# Shaping a nanobody against a Dabb family protein

How can a binder cover a greasy patch while satisfying the charges around it? This site, on a Dabb family protein from Coprobacillaceae, is largely helical, with exposed nonpolar side chains beside acids and lysines. Burying the former is generally favorable, but burying the latter without partners is costly.

Target sequence: MIKHMVMWNLQEGKTVEDAKMVKSKLEGLKNEIDFLKEIHVYLNYLTSSDRQIVLECLFETEDDLKAYQVHPKHVAVSNFVKSVTNDRVCIDYQM

Starting nanobody: QVQLQESGGGLVQAGGSLRLSCAASGRTSSINLRGWFRQAPGKEREFVAAVLISSGKTYNADSVKGRFTISRDNAKNTVSLQMNSLKPEDTAVYYCAAVQYDESRGYYVIYWGQGTQVTVSS

Here is the predicted structure of the unmutated complex.
């Protein structure tokens, strides 16, 4: 199993409504990408946090992660996420 | 740039078969994924099938599993969709897609064909 974790901040001038849209669009991919086993976005960060948005995805294989990243439905959502976020960090690991 | 052209659409009776083809031209050497989507009137474009170029692994939407098969042609620039056991609900415009990483911009670009109509009559 492969865990894909990504964290961002909101761009200056963006609001909690933009973050909710990020969550809605990313989590909606669960219904469109069969091999995406789990996807969760969390917005309730604590004051100790260096980031405001966290994405957690689960895949069976590394090939499935690659297919997700290049899936046209994900590419469309990723373009929106880039338009409202910055400071992206990512870690991918085997469980 | 990548240009995509679909062919093989048409009218077919329920239970019948069609084979769609998608030819790619232009800068095709770094394509990451090729696939098929479809769009019925009044609906959003939905995923049908794809092949991951790096491994050759294929993916199908649940609605078409066991009936549709995506394959790459030996010509390297053609991807096909064999559609068997067609149903009226498969009626849609079918689009081929290619996804390529644009290294100069640092993001993925989606290329779409013009679409080919598939109509399945009951």
């Amino acid at each position: 199993m492969i865990k894909h974790m990504v964290m961002w901040n909101l761009q200056e001038g963006k609001t909690v409504e933009d973050a909710k849209m990020v969550k809605s669009k990313l989590e909606g991919l669960k219904n469109e990408i069969d091999f995406l086993k789990e996807i969760h976005v969390y917005l309730n960060y604590l004051t100790s946090s260096d980031r405001q948005i966290v994405l957690e995805c689960l895949f069976e294989t590394e090939d499935d992660l690659k297919a997700y990243q290049v899936h046209p439905k994900h590419v469309a959502v990723s373009n929106f996420v880039k338009s409202v976020t910055n400071d992206r960090v990512c870690i991918d690991y085997q469980m | 740039q990548v240009q995509l052209q679909e062919s093989g659409g048409g009218l077919v009776q329920a239970g019948g078969s069609l084979r769609l083809s998608c030819a790619a031209s232009g800068r095709t050497s770094s394509i990451n994924l090729r696939g098929w989507f479809r769009q019925a009137p009044g609906k959003e474009r939905e995923f049908v099938a794809a092949v991951l170029i790096s491994s050759g692994k294929t993916y199908n939407a649940d609605s078409v599993k066991g009936r549709f098969t995506i394959s790459r042609d030996n010509a390297k620039n053609t991807v096909s969709l064999q559609m068997n056991s067609l149903k009226p609900e498969d009626t849609a415009v079918y689009y081929c897609a290619a996804v390529q990483y644009d290294e100069s911009r640092g993001y993925y670009v989606i290329y779409w064909g013009q679409g080919t109509q598939v109509t399945v009559s009951s």

Every structure and binding effect here is a computer prediction, not a measurement. Residues are numbered sequentially along each chain, without an antibody numbering scheme. Edits are always in the binder, and each design is built on and compared with the current lead.

## CDR1 and the end of CDR3

The first design changes R to M at position 34, which has no steady target contact, and I to V at position 110, which rests on target P72 and V75. Would the binder hold on more firmly? Yes, the prediction is a firmer hold, and this becomes the current lead. V110 keeps both contacts, M34 makes none, and binder Y59 gains packing against target D64. These small shifts do not reveal which edit helps.

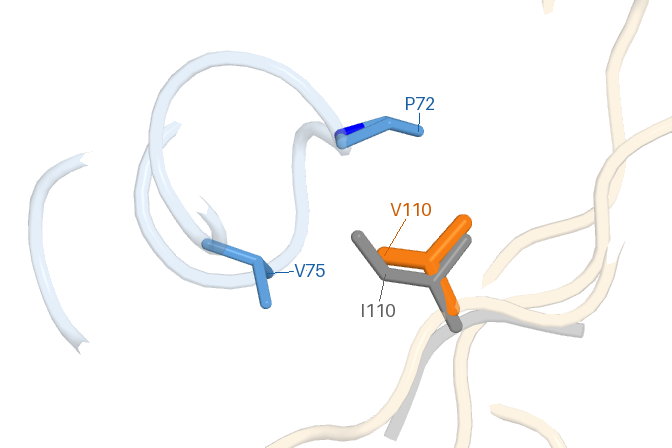
I to V at position 110 beside target P72 and V75, with the old side chain gray, the new one orange and target residues blue. Here and below, any dashes link polar atoms that lie close in one sampled model; the text counts only contacts that most of the models share.

Binder N32 lies against target V70. Does N to E at position 32 improve or spoil binding? It is predicted to improve it, and the edit is kept. E32 still touches V70 and adds a salt bridge to target K66, which also gains a hydrogen bond from binder Y108. Pairing that lysine probably explains the benefit.

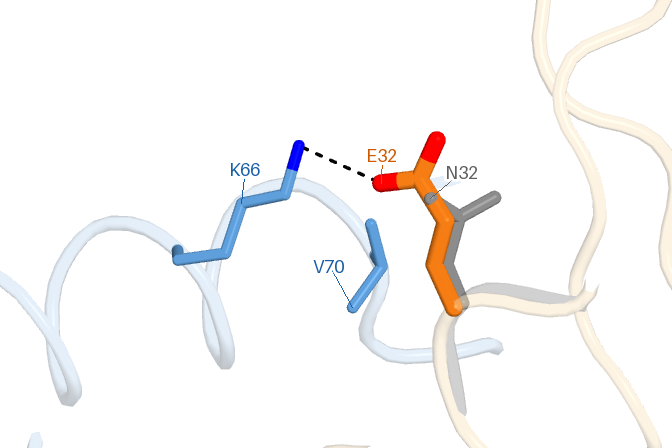
N to E at position 32, with target K66 and V70.

## CDR2 and CDR3 along the helical face

Binder S55 hydrogen-bonds to target D63, and V110 sits on target P72 and V75. What is the expected effect of S to G at position 55 with V to Y at position 110? Binding is expected to diminish sharply, and no reliable complex emerges. Glycine lacks the hydroxyl and tyrosine may crowd the proline, so either could be responsible.

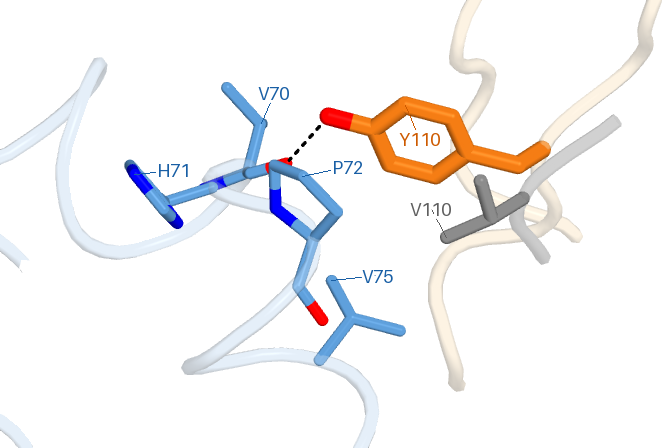
V to Y at position 110, with target V70, H71, P72 and V75.

Binder Y108 covers target V70 and V75 while hydrogen-bonding to K66. Could Y to V at position 108 cost some grip? Yes, the modelled grip loosens greatly. V108 touches only V75, and binder G106 and Y107 lose contact with target K82. The tyrosine's reach seems both to span the site and to steady its loop.

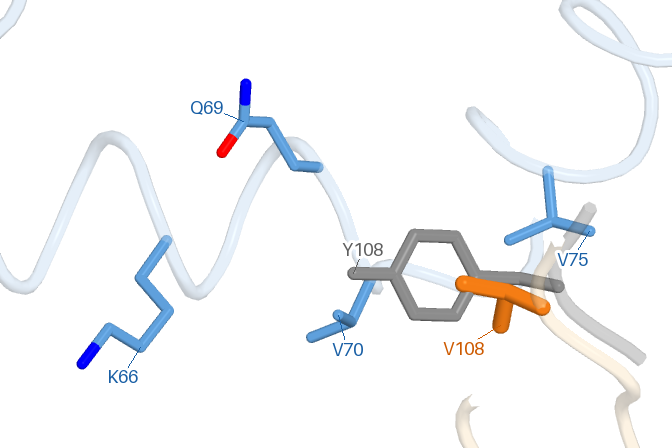
Y to V at position 108, with target K66, Q69, V70 and V75.

Binder V99 meets target V70 and P72, while Y107 leans on target K82. Would V to Y at position 99 with Y to N at position 107 give a firmer hold? No, a far weaker one is predicted, with no dependable placement of the binder. A ring may be too large at 99, though the second edit clouds that reading.

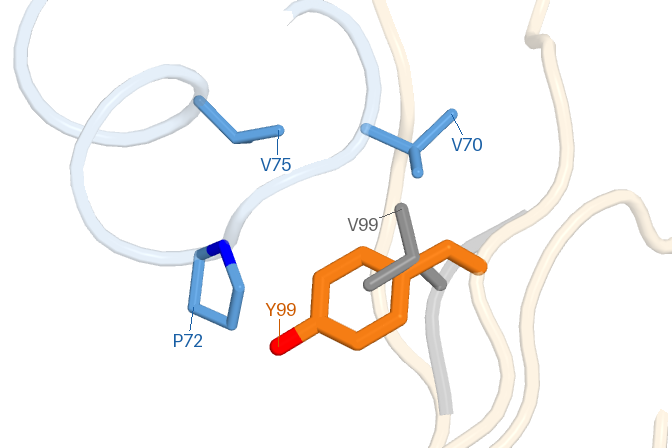
V to Y at position 99, with target V70, P72 and V75.

Binder Y59 rests on target F35 and A67 and hydrogen-bonds to D64 and the D63 backbone; Y108 bridges target K66, V70 and V75. Do Y to F at position 59 and Y to K at position 108 help or harm? They are predicted to harm binding severely, leaving its geometry uncertain. Phenylalanine cannot make those hydrogen bonds, and lysine may repel K66.

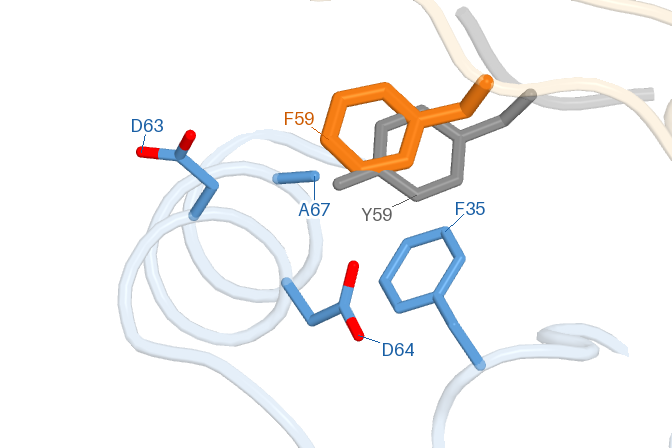
Y to F at position 59, with target F35, D63, D64 and A67.

Binder V99 and V110 share target P72, also touching V70 and V75 respectively. What should we expect from V to T at both positions 99 and 110? Essentially no effect on predicted binding, so the current lead stays. T99 trades P72 for a hydrogen bond to the V70 backbone, T110 loses V75, and binder L33 reaches P72. Gains and losses may cancel.

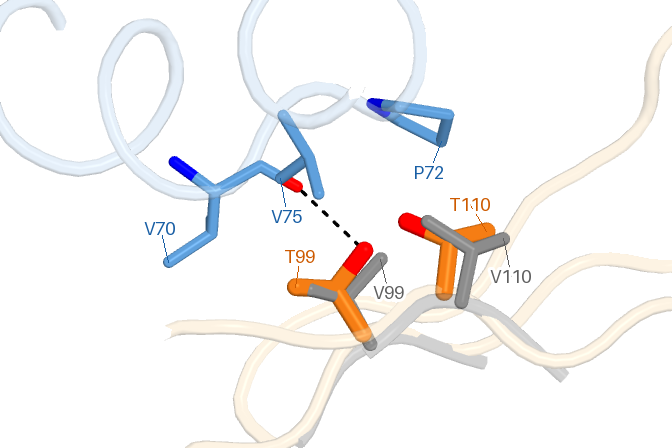
V to T at positions 99 and 110, with target V70, P72 and V75.

Could V to T at position 99, against target V70 and P72, together with Y to L at position 107, against target K82, cost some grip? No, the computed grip tightens, and both edits enter the current lead. T99 again packs on V70 and bonds to its backbone, binder L33 gains P72, and L107 only grazes target N79 and K82. The hydrogen bond may pay off when V110 is retained, but neither edit is tested alone.

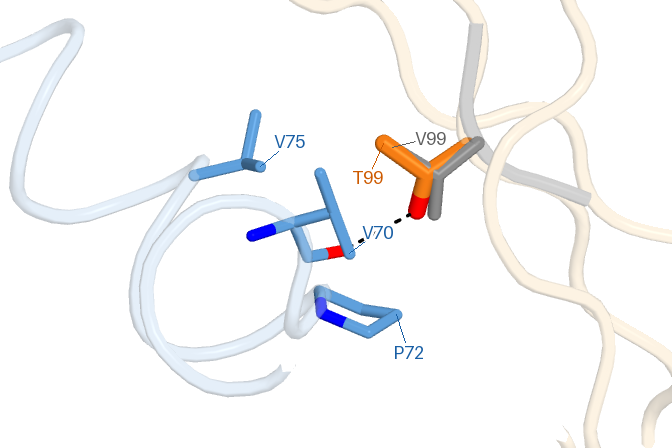
V to T at position 99, with target V70, P72 and V75.

Binder T99 now fits against target V70 and its backbone. Would T to R at position 99 hold more firmly? No, the predicted hold is far weaker, and no convincing arrangement is found. As with tyrosine, a large side chain probably overfills a space that suits valine or threonine.

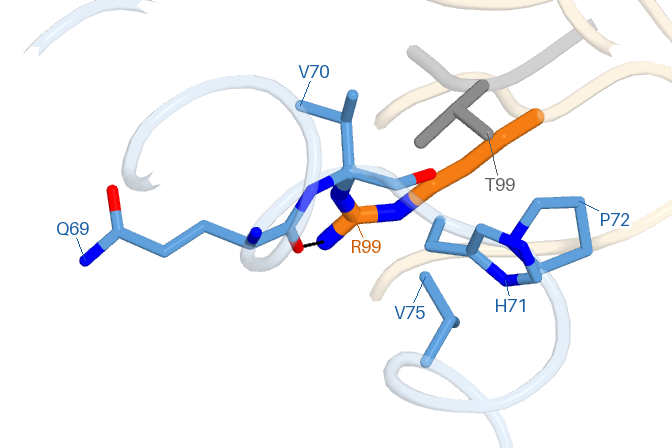
T to R at position 99, with target Q69, V70, H71, P72 and V75.

## The outer reaches of CDR1 and CDR3

Binder S30 makes no lasting target contact. Does S to G at position 30 improve or spoil binding? The prediction suggests neither, so serine stays. G30 also remains clear of the target, and binder L52 loses its contact with target A67 at no evident cost.

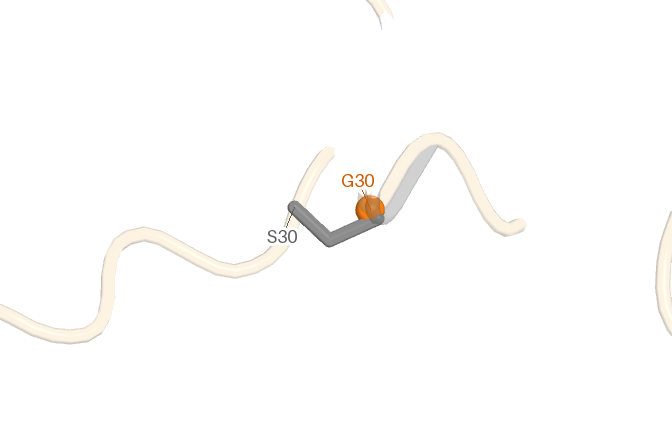
S to G at position 30, with no target residue near enough to draw.

Binder R105 likewise has no regular partner on the target. What is the expected effect of R to L at position 105? Little or none, and the edit is not kept. Leucine finds no partner either, so this charge appears unimportant to the interface.

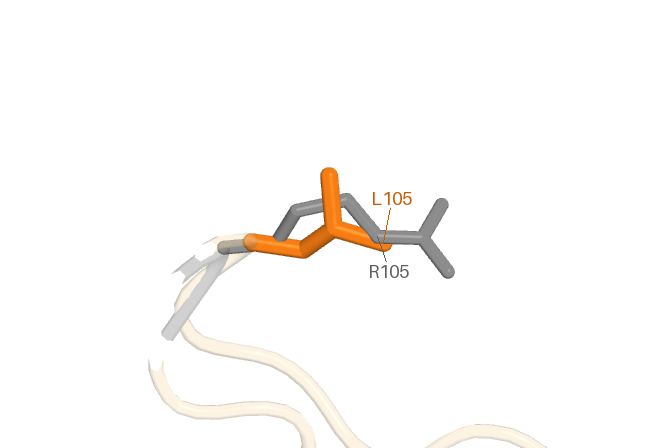
R to L at position 105, with no target residue close by.

Neighboring binder S104 also stands off the target. Could S to A at position 104 loosen the grip? No, the modelled grip stays much as before, as does the current lead. A104 makes no steady contact, and the lost hydroxyl has no apparent role in binding.

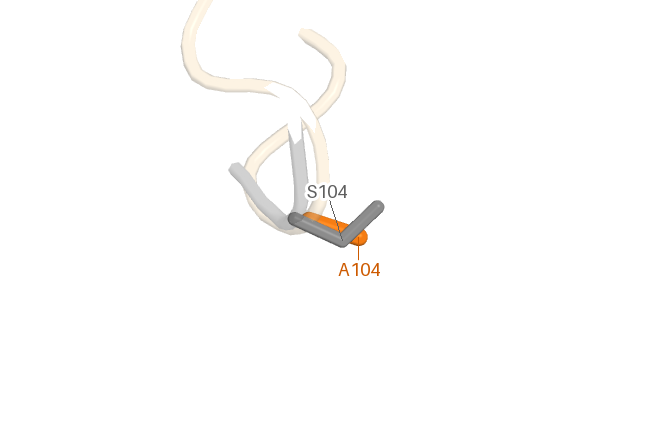
S to A at position 104, with no target residue in range.

## The nonpolar patch and its charged rim

Binder L33 covers target V70 and P72, while S55 now only brushes target D63. Would L to K at position 33 with S to T at position 55 strengthen the hold? No, it is predicted to weaken drastically, without a trustworthy bound position. Placing charge on nonpolar surface is a plausible cause, although threonine may contribute.

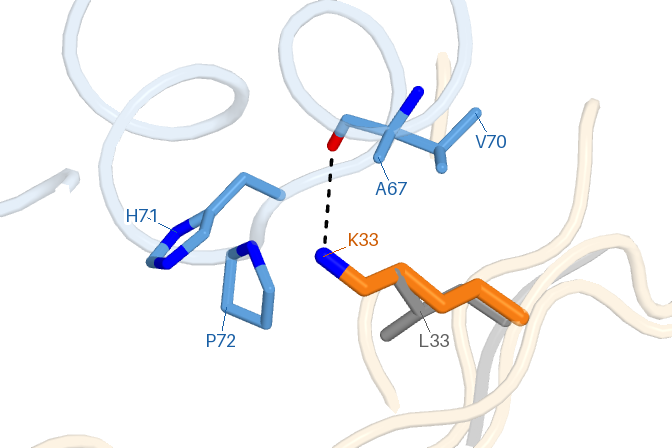
L to K at position 33, with target A67, V70, H71 and P72.

Binder Y59 contacts target F35, A67 and D64, and Y108 contacts target K66, V70 and V75. Do Y to D at position 59 and Y to F at position 108 improve matters? No, they spoil predicted binding badly. D59 keeps only F35, and F108 retains its packing but loses the K66 hydrogen bond. New packing of binder K57 on target D63 and D64 does not compensate. An acid near those aspartates may add repulsion.

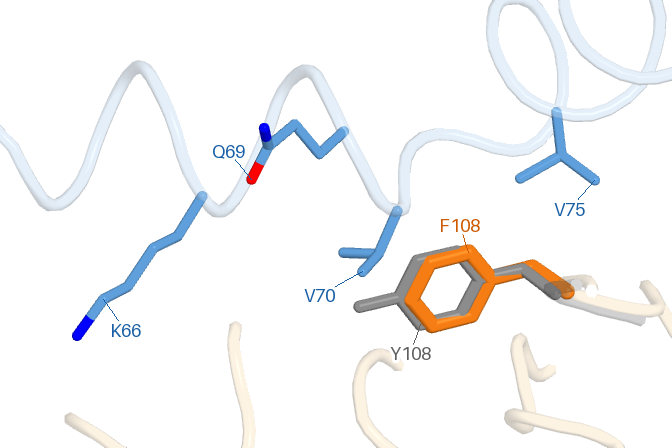
Y to F at position 108, with target K66, Q69, V70 and V75.

What is expected from L to M at position 33, on target V70 and P72, with Y to Q at position 108, on target K66, V70 and V75? Binding is expected to diminish. M33 swaps P72 for target A67, while Q108 keeps only V75. This echoes valine at 108 and suggests the missing ring matters, though methionine's share is unknown.

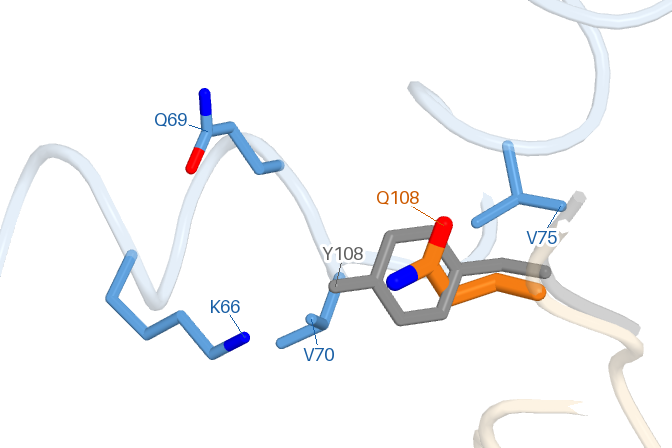
Y to Q at position 108, with target K66, Q69, V70 and V75.

Binder L107 scarcely reaches target N79 and K82. Could L to D at position 107 cost some grip? No, the computed grip is about the same, and leucine stays. D107 packs against K82 and forms a salt bridge with it, but at this edge the pairing may only repay the water it displaces.

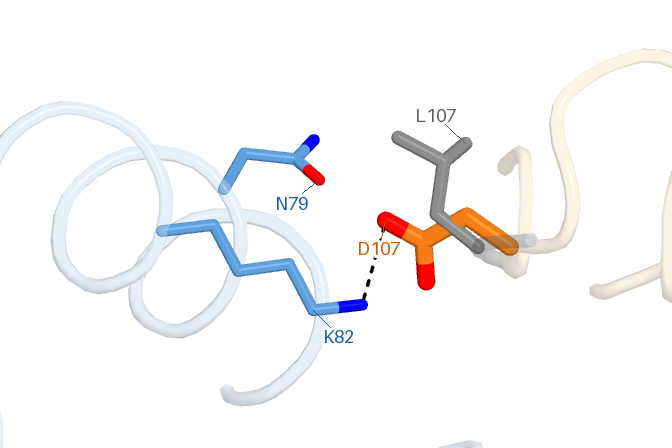
L to D at position 107, with target N79 and K82.

Binder E32 pairs with target K66 and touches V70. Would E to D at position 32 hold more firmly? No, about as firmly in the prediction, so glutamate remains. D32 preserves both interactions, suggesting that charge matters more than length here.

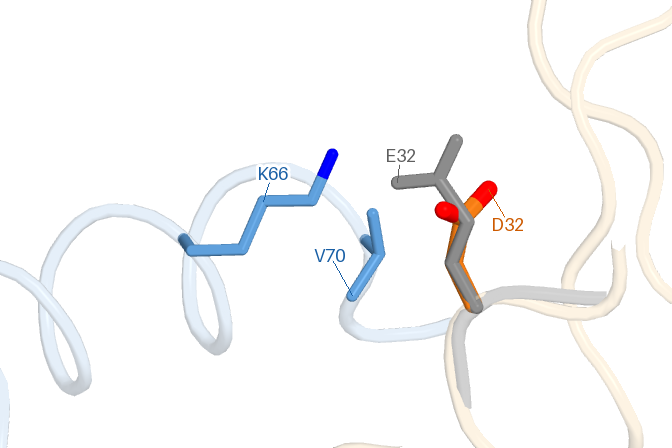
E to D at position 32, with target K66 and V70.

Binder L33 lies over target V70 and P72, and Y59 contacts target F35, A67 and D64. Do L to V at position 33 and Y to N at position 59 improve or spoil binding? They are predicted to spoil it greatly. V33 keeps only V70, and N59 only F35. Binder L52 also loses target D63, and binder D62 its backbone hydrogen bond to target D34. Both replacements may be too short to fill their places.

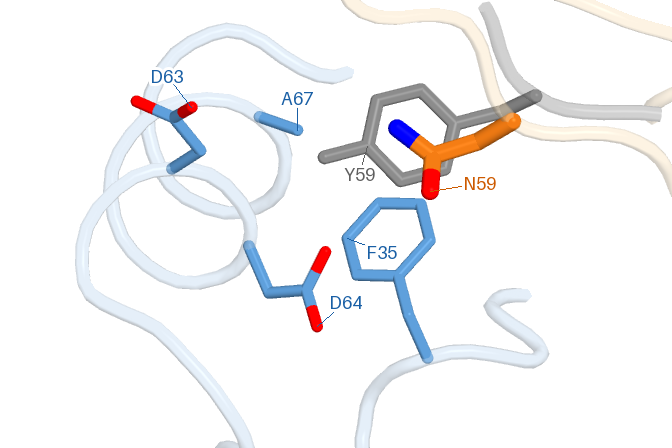
Y to N at position 59, with target F35, D63, D64 and A67.

## What the target asks of a binder

The best design carries E32, M34, T99, L107 and V110. It is predicted to bind far better than the starting nanobody, with a confidently modelled interface.

Final sequence: QVQLQESGGGLVQAGGSLRLSCAASGRTSSIELMGWFRQAPGKEREFVAAVLISSGKTYNADSVKGRFTISRDNAKNTVSLQMNSLKPEDTAVYYCAATQYDESRGLYVVYWGQGTQVTVSS

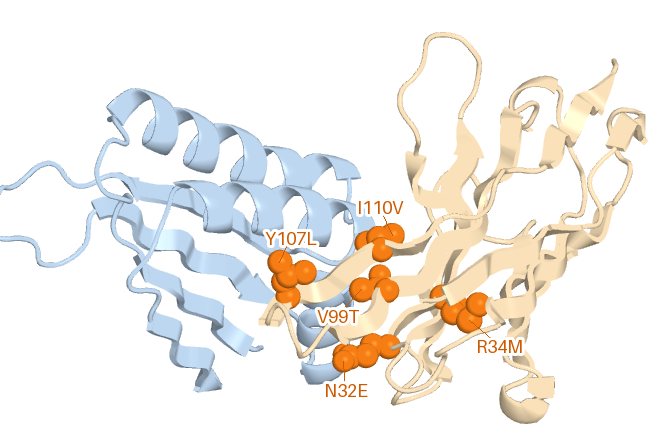
The final complex, with the target pale blue, the binder pale orange and side chains that differ from the start as orange spheres.

The predictions favor close nonpolar cover for target V70, P72 and V75, supplied by binder L33, Y108 and V110, with a compact residue such as threonine at 99. Binder framework residues F37, F47 and W112 extend that cover across target H71 to K73, though they are never varied.

Around the patch, the predictions favor an acid at binder position 32 for target K66, and tyrosines at 108 and 59, each combining ring packing with a hydrogen bond, to target K66 and D64 respectively. The case for Y59 and L33 rests on paired edits only. Binder positions 30, 104, 105 and 107 tolerate the single edits tried.

The predictions argue against large side chains at 99 and against shrinking Y108. More tentatively, they discourage bulk at 110, positive charge at 33 or 108, and replacing Y59.